Q: The starting design is an antibody Fv against an E3 ubiquitin-protein ligase RING1-like protein from Cinnamomum micranthum f. kanehirae.

Target: MAATTSPESYAPSTCPVDLFFDLDLALTTEEKPASGNPSPDSYVSGMPWDLSAAGICTVCMEEFGAGRGAKRMPCCHVYHDTCISTWLVIDRSCPLCRLPITF

Starting design: VH: QVQLVQSGAEVKKPGASVKVSCKASGYSLIKDTIHWVRQAPGQGLEWMGRINPLLDTTKYAPRLQDRVTMTRDTSTSTVYMELSSLRSEDTAVYYCARQYIGADDPSFHFSYWGQGTTVTVSS VL: DVVMTQSPLSLPVTLGQPASISCKSSQSLQNSNGYSNLNWFQQRPGQSPRRLIYKISNRDSGVPDRFSGSGSGTDFTLKISRVEAEDVGVYYCMQESPSSSTFGQGTRLEIK

Predicted starting complex, target first:
């Protein structure tokens, strides 16, 4: 389901590319989990994948691709899903720009 | 002030192993990647590898990957480099160097070096 | 593996004169997404190395502006516009990549 519909989060950070990801399965609006779940794994599983990410994940210094996809932060920085999940256990901000992440 | 403090000098015989420690003082190293670089007497710098303490992952120089092991102890803010099957050509000063993960500015890469640990391998 | 080759390996320079050190990589360093970088280090006698230049041409904090880096592809240069006595030491280029990092052999700069 591609869907370019409503945002997955109400954090205001919108990357220009997210608006053009038709083949990214934009979510329907309805499964919004209500409660403040403090788990980094839960937060990261709800983050959008970036299917076109290139370069390296700065948490691990390894390339994207080859079965290791990228998750996109509200600030538009991208990381491997496991890398950002591990990082958020110790620091609730973007590794690169330090934008705070509430969850 | 950020400091990396390394363990003291070692004298070893060929065939033995050495384990050098690198301890962060004044901060937690969990957000750093730590590199190990060595320098034989009168010679240049040789990169040995790196460890990511957060992820507990390593990358080793191909020439050394059969003999080097890097580990971490996050509770003491310490990383270790162990080199096995020592030879006389492993006589060198061994340095650890910090690469901070959480900045977009590469000026944090290799910004702080330990004081060096002299390892002498002689029969 | 990427091999880094420096020249010259020994560089005697008269005080106040310029110096230039070349570093050549065995494969292109271009198009790494800000990670595969060319750095320059200075090691004064008896000291740990100190980074001077990162990402080819950016000076580290506190590095005098007489130091500059340039280059692209496989060919890189460190220049000192006016050598001072404190510049004596060995200079290394280094490439960084996800698979490994490698240093050049070093260039020993001396005042003649």
């Amino acid at each position: 389901m591609a869907a370019t519909t409503s945002p997955e989060s109400y954090a205001p950070s919108t990357c220009p590319v997210d608006l053009f990801f038709d083949l990214d399965l934009a979510l329907t609006t309805e499964e919004k989990p209500a409660s403040g779940n403090p788990s980094p794994d839960s937060y990261v599983s709800g983050m959008p994948w970036d299917l076109s990410a290139a370069g390296i994940c700065t948490v691990c210094m390894e390339e994207f691709g080859a079965g290791r996809g990228a998750k996109r932060m509200p600030c538009c920085h991208v990381y491997h899903d496991t890398c950002i999940s591990t990082w958020l256990v110790i620091d609730r901000s973007c590794p690169l720009c330090r934008l705070p992440i509430t969850f | 002030q950020v400091q990396l403090v390394q363990s003291g000098a070692e004298v070893k015989k060929p065939g033995a192993s050495v384990k050098v420690s690198c301890k962060a003082s004044g901060y937690s190293l969990i957000k750093d990647t730590i590199h190990w670089v060595r320098q034989a007497p009168g010679q240049g710098l040789e990169w040995m590898g790196r460890i990511n303490p957060l992820l507990d992952t390593t990358k080793y120089a191909p020439r050394l990957q059969d003999r080097v092991t890097m580990t971490r102890d996050t509770s003491t803010s310490t990383v270790y480099m162990e080199l096995s099957s020592l030879r006389s050509e492993d006589t060198a000063v061994y340095y650890c160097a910090r690469q901070y993960i959480g900045a977009d500015d590469p000026s944090f890469h290799f910004s702080y070096w330990g004081q060096g640990t002299t390892v002498t391998v002689s029969s | 593996d990427v091999v880094m080759t420096q020249s010259p390996l020994s560089l005697p320079v008269t005080l106040g004169q310029p110096a230039s050190i070349s570093c050549k990589s065995s494969q292109s360093l271009q198009n790494s997404n800000g990670y595969s970088n060319l750095n320059w280090f200075q090691q004064r006698p008896g000291q740990s190395p100190r980074r001077l230049i990162y990402k080819i041409s950016n000076r580290d904090s506190g590095v005098p502006d007489r130091f500059s880096g340039s280059g692209s592809g496989t060919d890189f240069t460190l220049k000192i516009s006016r050598v001072e006595a404190e510049d004596v030491g060995v200079y290394y280029c280094m490439q960084e990549s996800p698979s490994s990092s490698t240093f050049g052999q070093g260039t020993r700069l001396e005042i003649k």

How does the antibody sit on the target?

A: All structures and binding outcomes here are computed, not measured in a laboratory. Residues are numbered sequentially along each chain.

Heavy-chain CDR-H2 supplies a hydrophobic patch. Its Leu54 rests against target Thr86, Trp87 and Ile90 on a helix, and its Leu55 lies against target Val59, Cys60, Cys83 and Thr86. Nearby, heavy-chain Asn52 hydrogen-bonds to the backbone of target Val59, while heavy-chain Arg50 and Lys59 form salt bridges with target Glu62.

In CDR-H1, heavy-chain Ile30 and Lys31 meet target Ile90, and the lysine also touches target Trp87 and pairs with Asp91. Heavy-chain Ile101 contacts target Thr58. Light-chain Asn33 meets target Gly55, and light-chain Tyr35 lies against target Ile56 and Met61.

Q: What does the first round, heavy-chain I101Y, do?

A: Predicted binding is reduced, so the starting design remains the working design. In CDR-H3, tyrosine keeps isoleucine's contact with target Thr58 and adds a hydrogen bond to its backbone, but light-chain Tyr35 loses target Met61. The larger ring may shift the fit enough to outweigh the new bond.

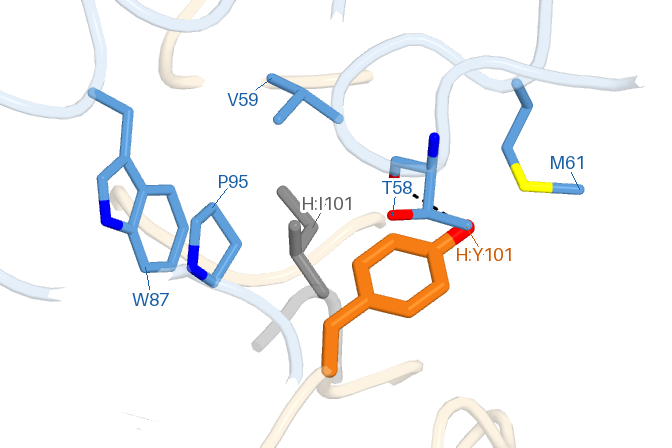
Heavy-chain I101Y is shown with the old side chain in gray, the new one in orange, and target Thr58, Val59, Met61, Trp87 and Pro95 in blue. Dashes in these pictures mark polar contacts in a single prediction; the text counts only contacts that most of the models share.

Q: What about heavy-chain N52L + K59L?

A: The pair is predicted to weaken binding greatly and is dropped. No reliable pose emerges, so the new contacts are unknown. Leucine side chains can supply neither the hydrogen bond to target Val59 nor the salt bridge to Glu62. That plausibly explains the loss, though neither CDR-H2 swap can be singled out.

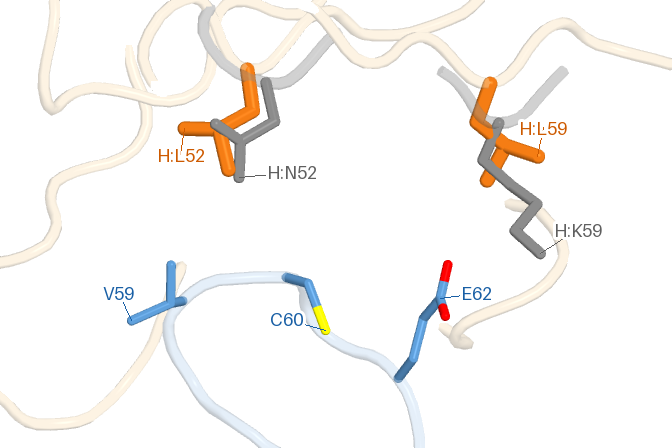
Heavy-chain N52L + K59L is shown with target Val59, Cys60 and Glu62.

Q: How does heavy-chain H109S fare?

A: Predicted binding is improved, and the swap enters the working design. Neither histidine nor serine holds a lasting contact with the target from this CDR-H3 position, so direct contacts do not explain the gain. A smaller side chain might let the loop settle differently.

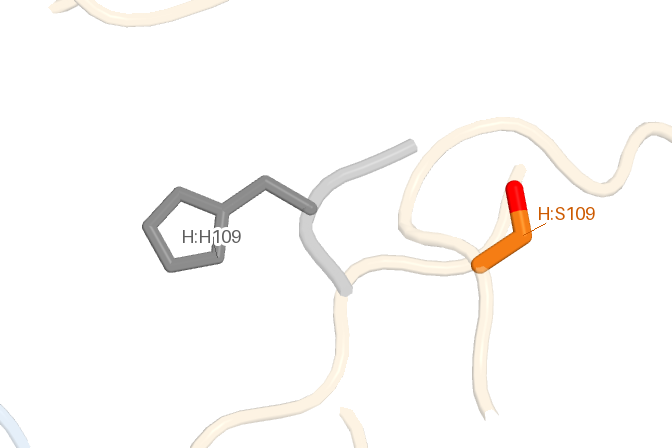
Heavy-chain H109S is shown with the old binder laid onto the new pose and no target residue near enough to draw.

Q: And heavy-chain L55Y + D105G?

A: This is computed to be strongly unfavorable and is not kept. Beforehand, heavy-chain Leu55 fits between the target's Val59–Cys60 loop and its helix, while heavy-chain Asp105 in CDR-H3 only grazes target Arg98. The variant cannot be placed with confidence. Tyrosine may be too bulky for that space, or glycine may loosen CDR-H3.

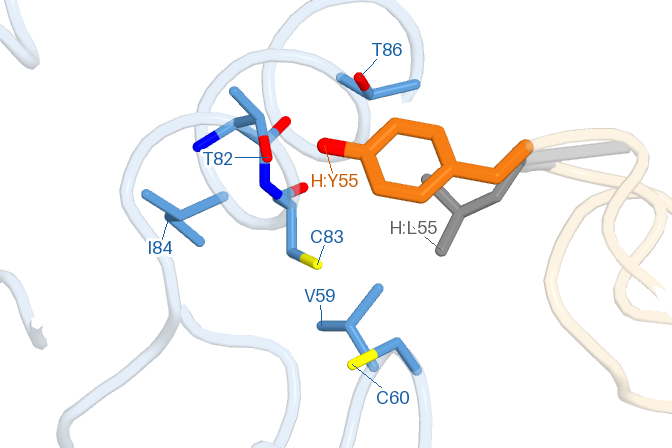
Heavy-chain L55Y is laid onto the earlier design's pose, beside target Val59, Cys60, Cys83 and Thr86.

Q: What happens with heavy-chain L55I + A103W?

A: It is expected to hurt binding badly, so the working design stands. Isoleucine keeps target Cys60 and Thr86 but loses Val59 and Cys83. In CDR-H3, tryptophan rests against target Leu96, where alanine only brushes Pro95 and Leu96. Heavy-chain Ile30 also loses its packing against target Ile90, as does heavy-chain Lys31 against target Asp91. Either the altered branching or the added bulk could be disturbing the fit.

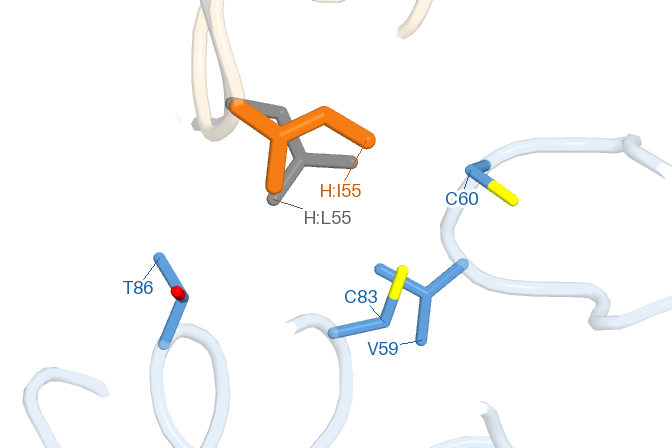
Heavy-chain L55I is shown with target Val59, Cys60, Cys83 and Thr86.

Q: What is the effect of heavy-chain F108Y?

A: Predicted binding is essentially unchanged, and phenylalanine stays. This CDR-H3 residue only skims target Arg98, and tyrosine makes no consistent contact, so the added hydroxyl appears to find no partner on the target.

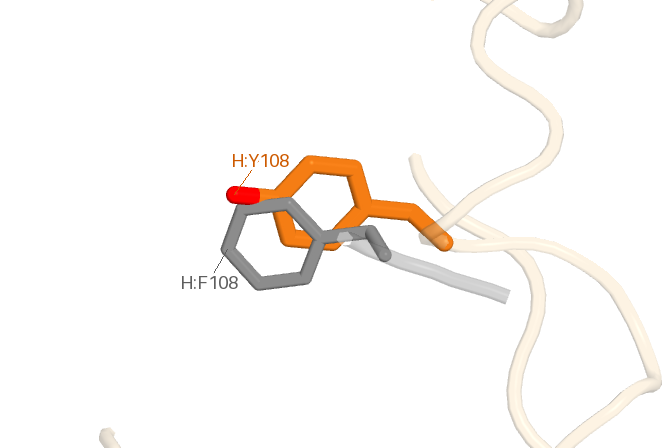
Heavy-chain F108Y is shown with the old binder overlaid on the new pose and no target residue in drawing range.

Q: How about heavy-chain L54I?

A: It is predicted to impair binding severely, and leucine is retained. Both isomers contact target Thr86, Trp87 and Ile90, so lost partners do not account for the result. Isoleucine branches closer to the backbone, which might strain CDR-H2 or make it fit less snugly against the helix.

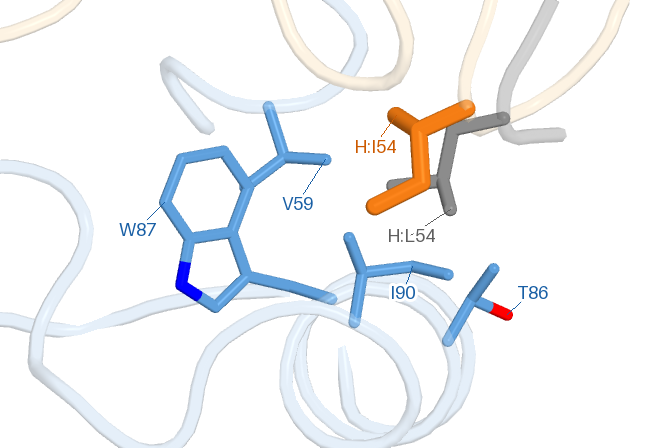
Heavy-chain L54I is shown with target Val59, Thr86, Trp87 and Ile90.

Q: And heavy-chain L54V?

A: Predicted binding is sharply reduced, and the swap is set aside. Valine still touches target Thr86 and Ile90 but no longer reaches Trp87. Its shorter length may contribute, although isoleucine keeps that contact and also fares poorly. Their shared branching at the beta carbon is a possible common cause.

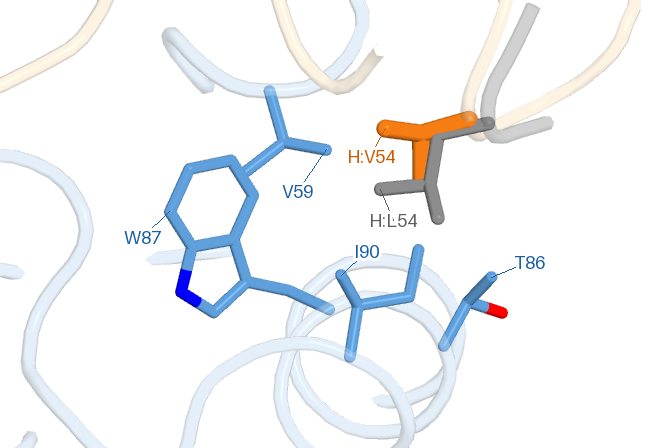
Heavy-chain L54V appears beside target Val59, Thr86, Trp87 and Ile90.

Q: What comes of the round with heavy-chain I101Q + A103Y?

A: The combination is computed to be unfavorable and is not carried forward. In the current working design, heavy-chain Ile101 lies against target Val59 and Trp87, whereas glutamine only brushes Thr58, Trp87 and Pro95. Tyrosine makes fuller contact with target Leu96 than alanine does. Putting a polar amide beside a hydrophobic surface may cost more than the ring gains, but the swaps are not tested separately.

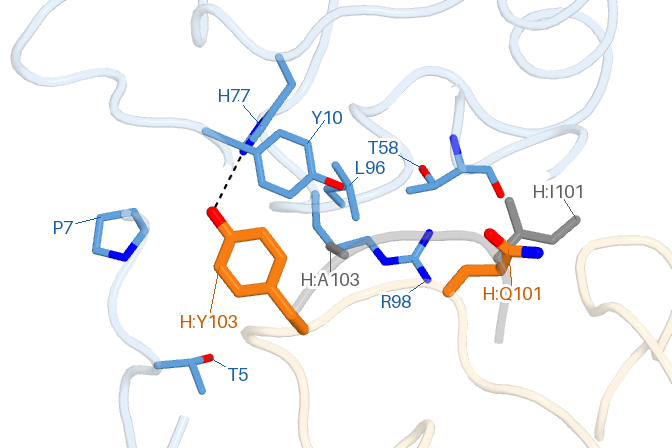
Heavy-chain I101Q + A103Y is shown with the old binder laid onto the new pose, among target residues including Thr58, His77, Leu96 and Arg98.

Q: What does heavy-chain L54P do?

A: Proline is predicted to weaken binding greatly, so the working design keeps leucine. The variant has no dependable pose to compare with leucine's seat on target Thr86, Trp87 and Ile90. Proline has less reach and restricts the backbone, and either property could spoil that fit.

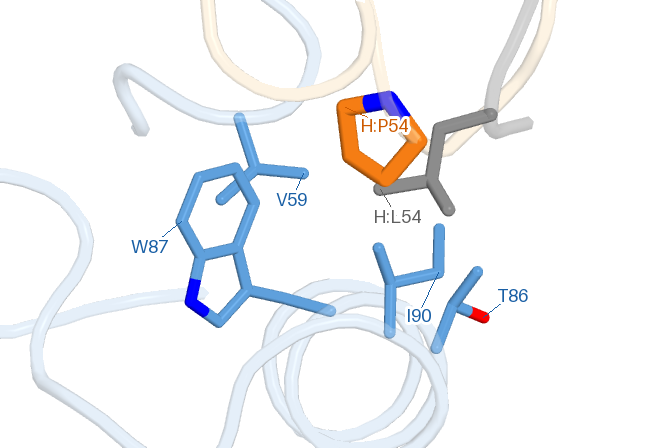
Heavy-chain L54P is drawn with target Val59, Thr86, Trp87 and Ile90.

Q: And heavy-chain L54W?

A: Tryptophan is expected to hurt binding severely and is also rejected. Its placement is too uncertain to assign contacts, but the large ring may crowd the target helix. With smaller, equal-sized and larger replacements all disfavored, this site seems to need leucine's particular shape as well as its hydrophobicity.

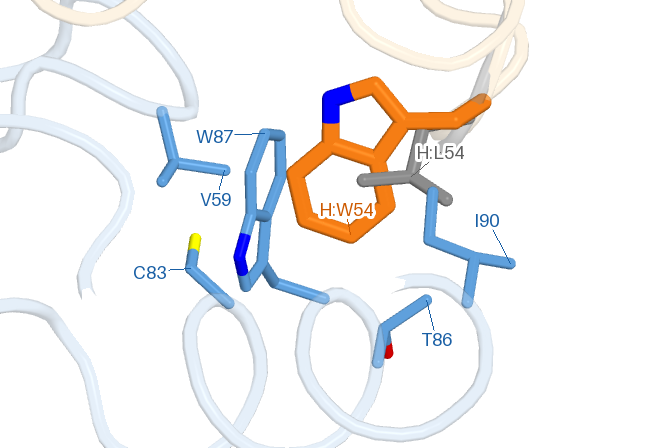
Heavy-chain L54W is shown with target Val59, Cys83, Thr86, Trp87 and Ile90.

Q: How does heavy-chain F108I turn out?

A: Predicted binding stays about the same, and the swap is not adopted. Phenylalanine's faint touch on target Arg98 disappears, and isoleucine finds no stable partner. Together with the tyrosine result, this suggests that the ring contributes little to the interface.

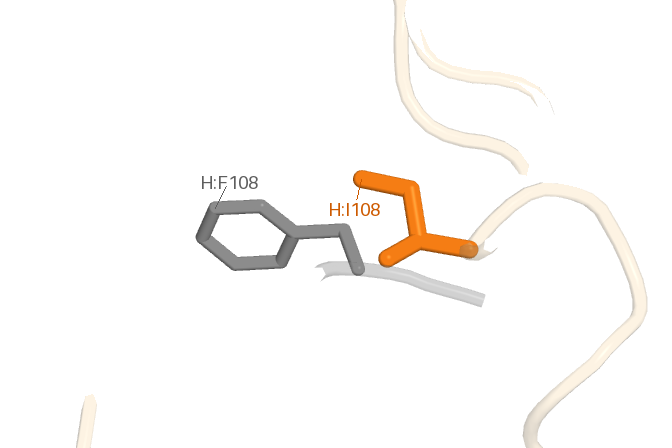
Heavy-chain F108I is shown with the old binder placed on the new pose and no target residue close enough to draw.

Q: What about heavy-chain R50T?

A: This swap is predicted to impair binding, so arginine stays. Although it forms a salt bridge in the starting design, in the working design it only grazes target Cys60, Met61 and Glu62. Threonine has no persistent contact. Such light contacts explain little, but a positive charge in CDR-H2 may still attract target Glu62, or the long side chain may support neighboring loops.

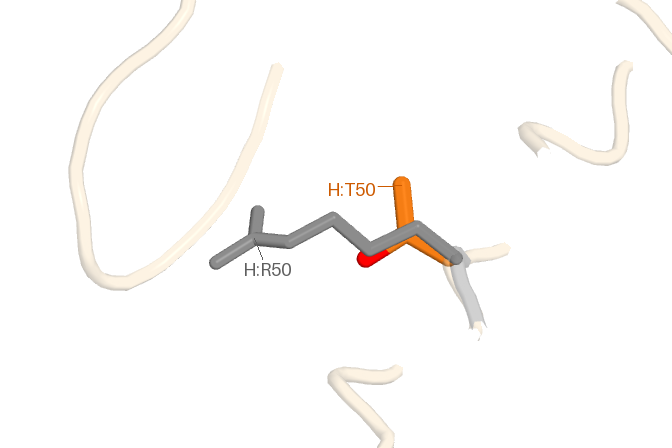
Heavy-chain R50T is shown with the old binder laid onto the new pose and no target residue within drawing distance.

Q: What is the outcome for heavy-chain P53V + D105P?

A: The pair is predicted to strengthen binding, and both swaps join the working design. Position 53 in CDR-H2 makes no sustained target contact as proline or valine. At 105, aspartate's glancing contact with target Arg98 gives way to proline resting against target Met61. A nonpolar ring suits methionine and may steady CDR-H3, but valine could also help by relaxing CDR-H2, so the credit belongs to the pair.

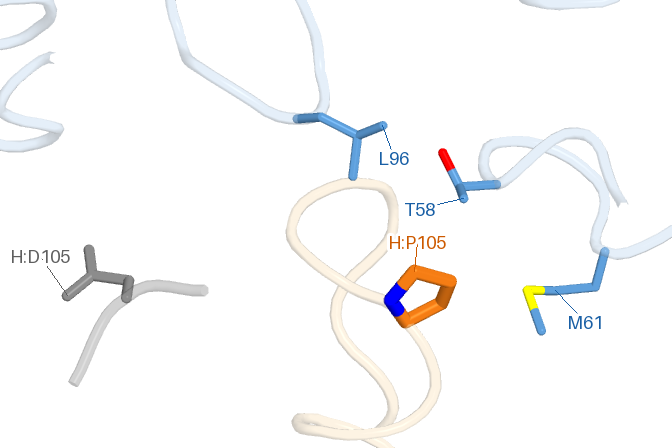
Heavy-chain D105P is shown with the old binder laid onto the new pose, beside target Thr58, Met61 and Leu96.

Q: And heavy-chain P106G + light-chain E96H?

A: This is computed to be favorable, and both swaps are kept. In CDR-L3, light-chain His96 lies against target Met61, whereas glutamate has no regular target contact. Heavy-chain position 106 holds no lasting contact with either residue, and heavy-chain Tyr100 loses its contact with target Arg98. A histidine ring plausibly suits methionine better than a carboxylate does, and glycine may let CDR-H3 adjust, but their separate effects are unknown.

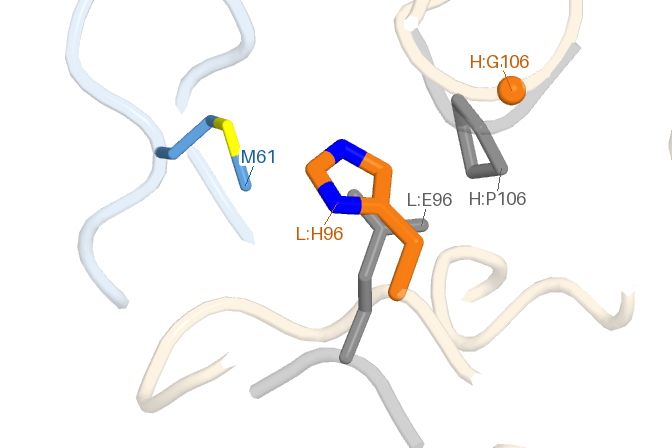
Light-chain E96H + heavy-chain P106G is shown with target Met61.

Q: Which design is best overall?

A: It is the working design carrying heavy-chain P53V + D105P + P106G + H109S and light-chain E96H. Its predicted binding is greatly improved over the start, and its interface is modelled with confidence. Heavy-chain Pro105 now sits against target Thr58, with light-chain His96 on target Met61.

Final design: VH: QVQLVQSGAEVKKPGASVKVSCKASGYSLIKDTIHWVRQAPGQGLEWMGRINVLLDTTKYAPRLQDRVTMTRDTSTSTVYMELSSLRSEDTAVYYCARQYIGADPGSFSFSYWGQGTTVTVSS VL: DVVMTQSPLSLPVTLGQPASISCKSSQSLQNSNGYSNLNWFQQRPGQSPRRLIYKISNRDSGVPDRFSGSGSGTDFTLKISRVEAEDVGVYYCMQHSPSSSTFGQGTRLEIK

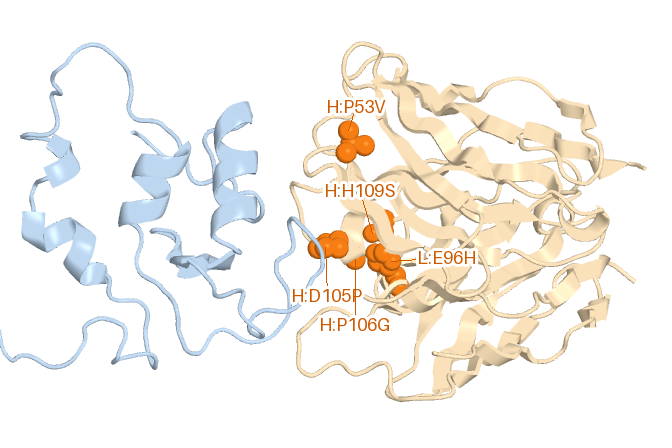
The whole final complex shows the target in pale blue, the binder in pale orange, and side chains that differ from the start as orange spheres.

Q: So what does this target want from a binder?

A: The predictions favor a closely fitted hydrophobic center. That means leucine at heavy-chain 54 against target Thr86, Trp87 and Ile90, and isoleucine at heavy-chain 101 against target Val59 and Trp87. Leucine also looks preferable at heavy-chain 55, between the target's loop and helix, though that evidence comes from paired swaps.

Around this center, they favor keeping heavy-chain Asn52 for the backbone of target Val59, and positive heavy-chain Arg50 and Lys59 near target Glu62. The salt bridge from heavy-chain Lys31 to target Asp91 persists, as do the contacts of heavy-chain Ile30 and light-chain Asn33, but these positions are untested.

The predicted gains come with serine at heavy-chain 109 and with paired swaps that alter loop prolines and bring a compact ring against target Met61. Heavy-chain 108 tolerates tyrosine or isoleucine without benefit. The predictions argue against beta-branched residues, proline or tryptophan at heavy-chain 54, against tyrosine at heavy-chain 101, and against stripping CDR-H2 of its hydrogen-bonding and positively charged side chains.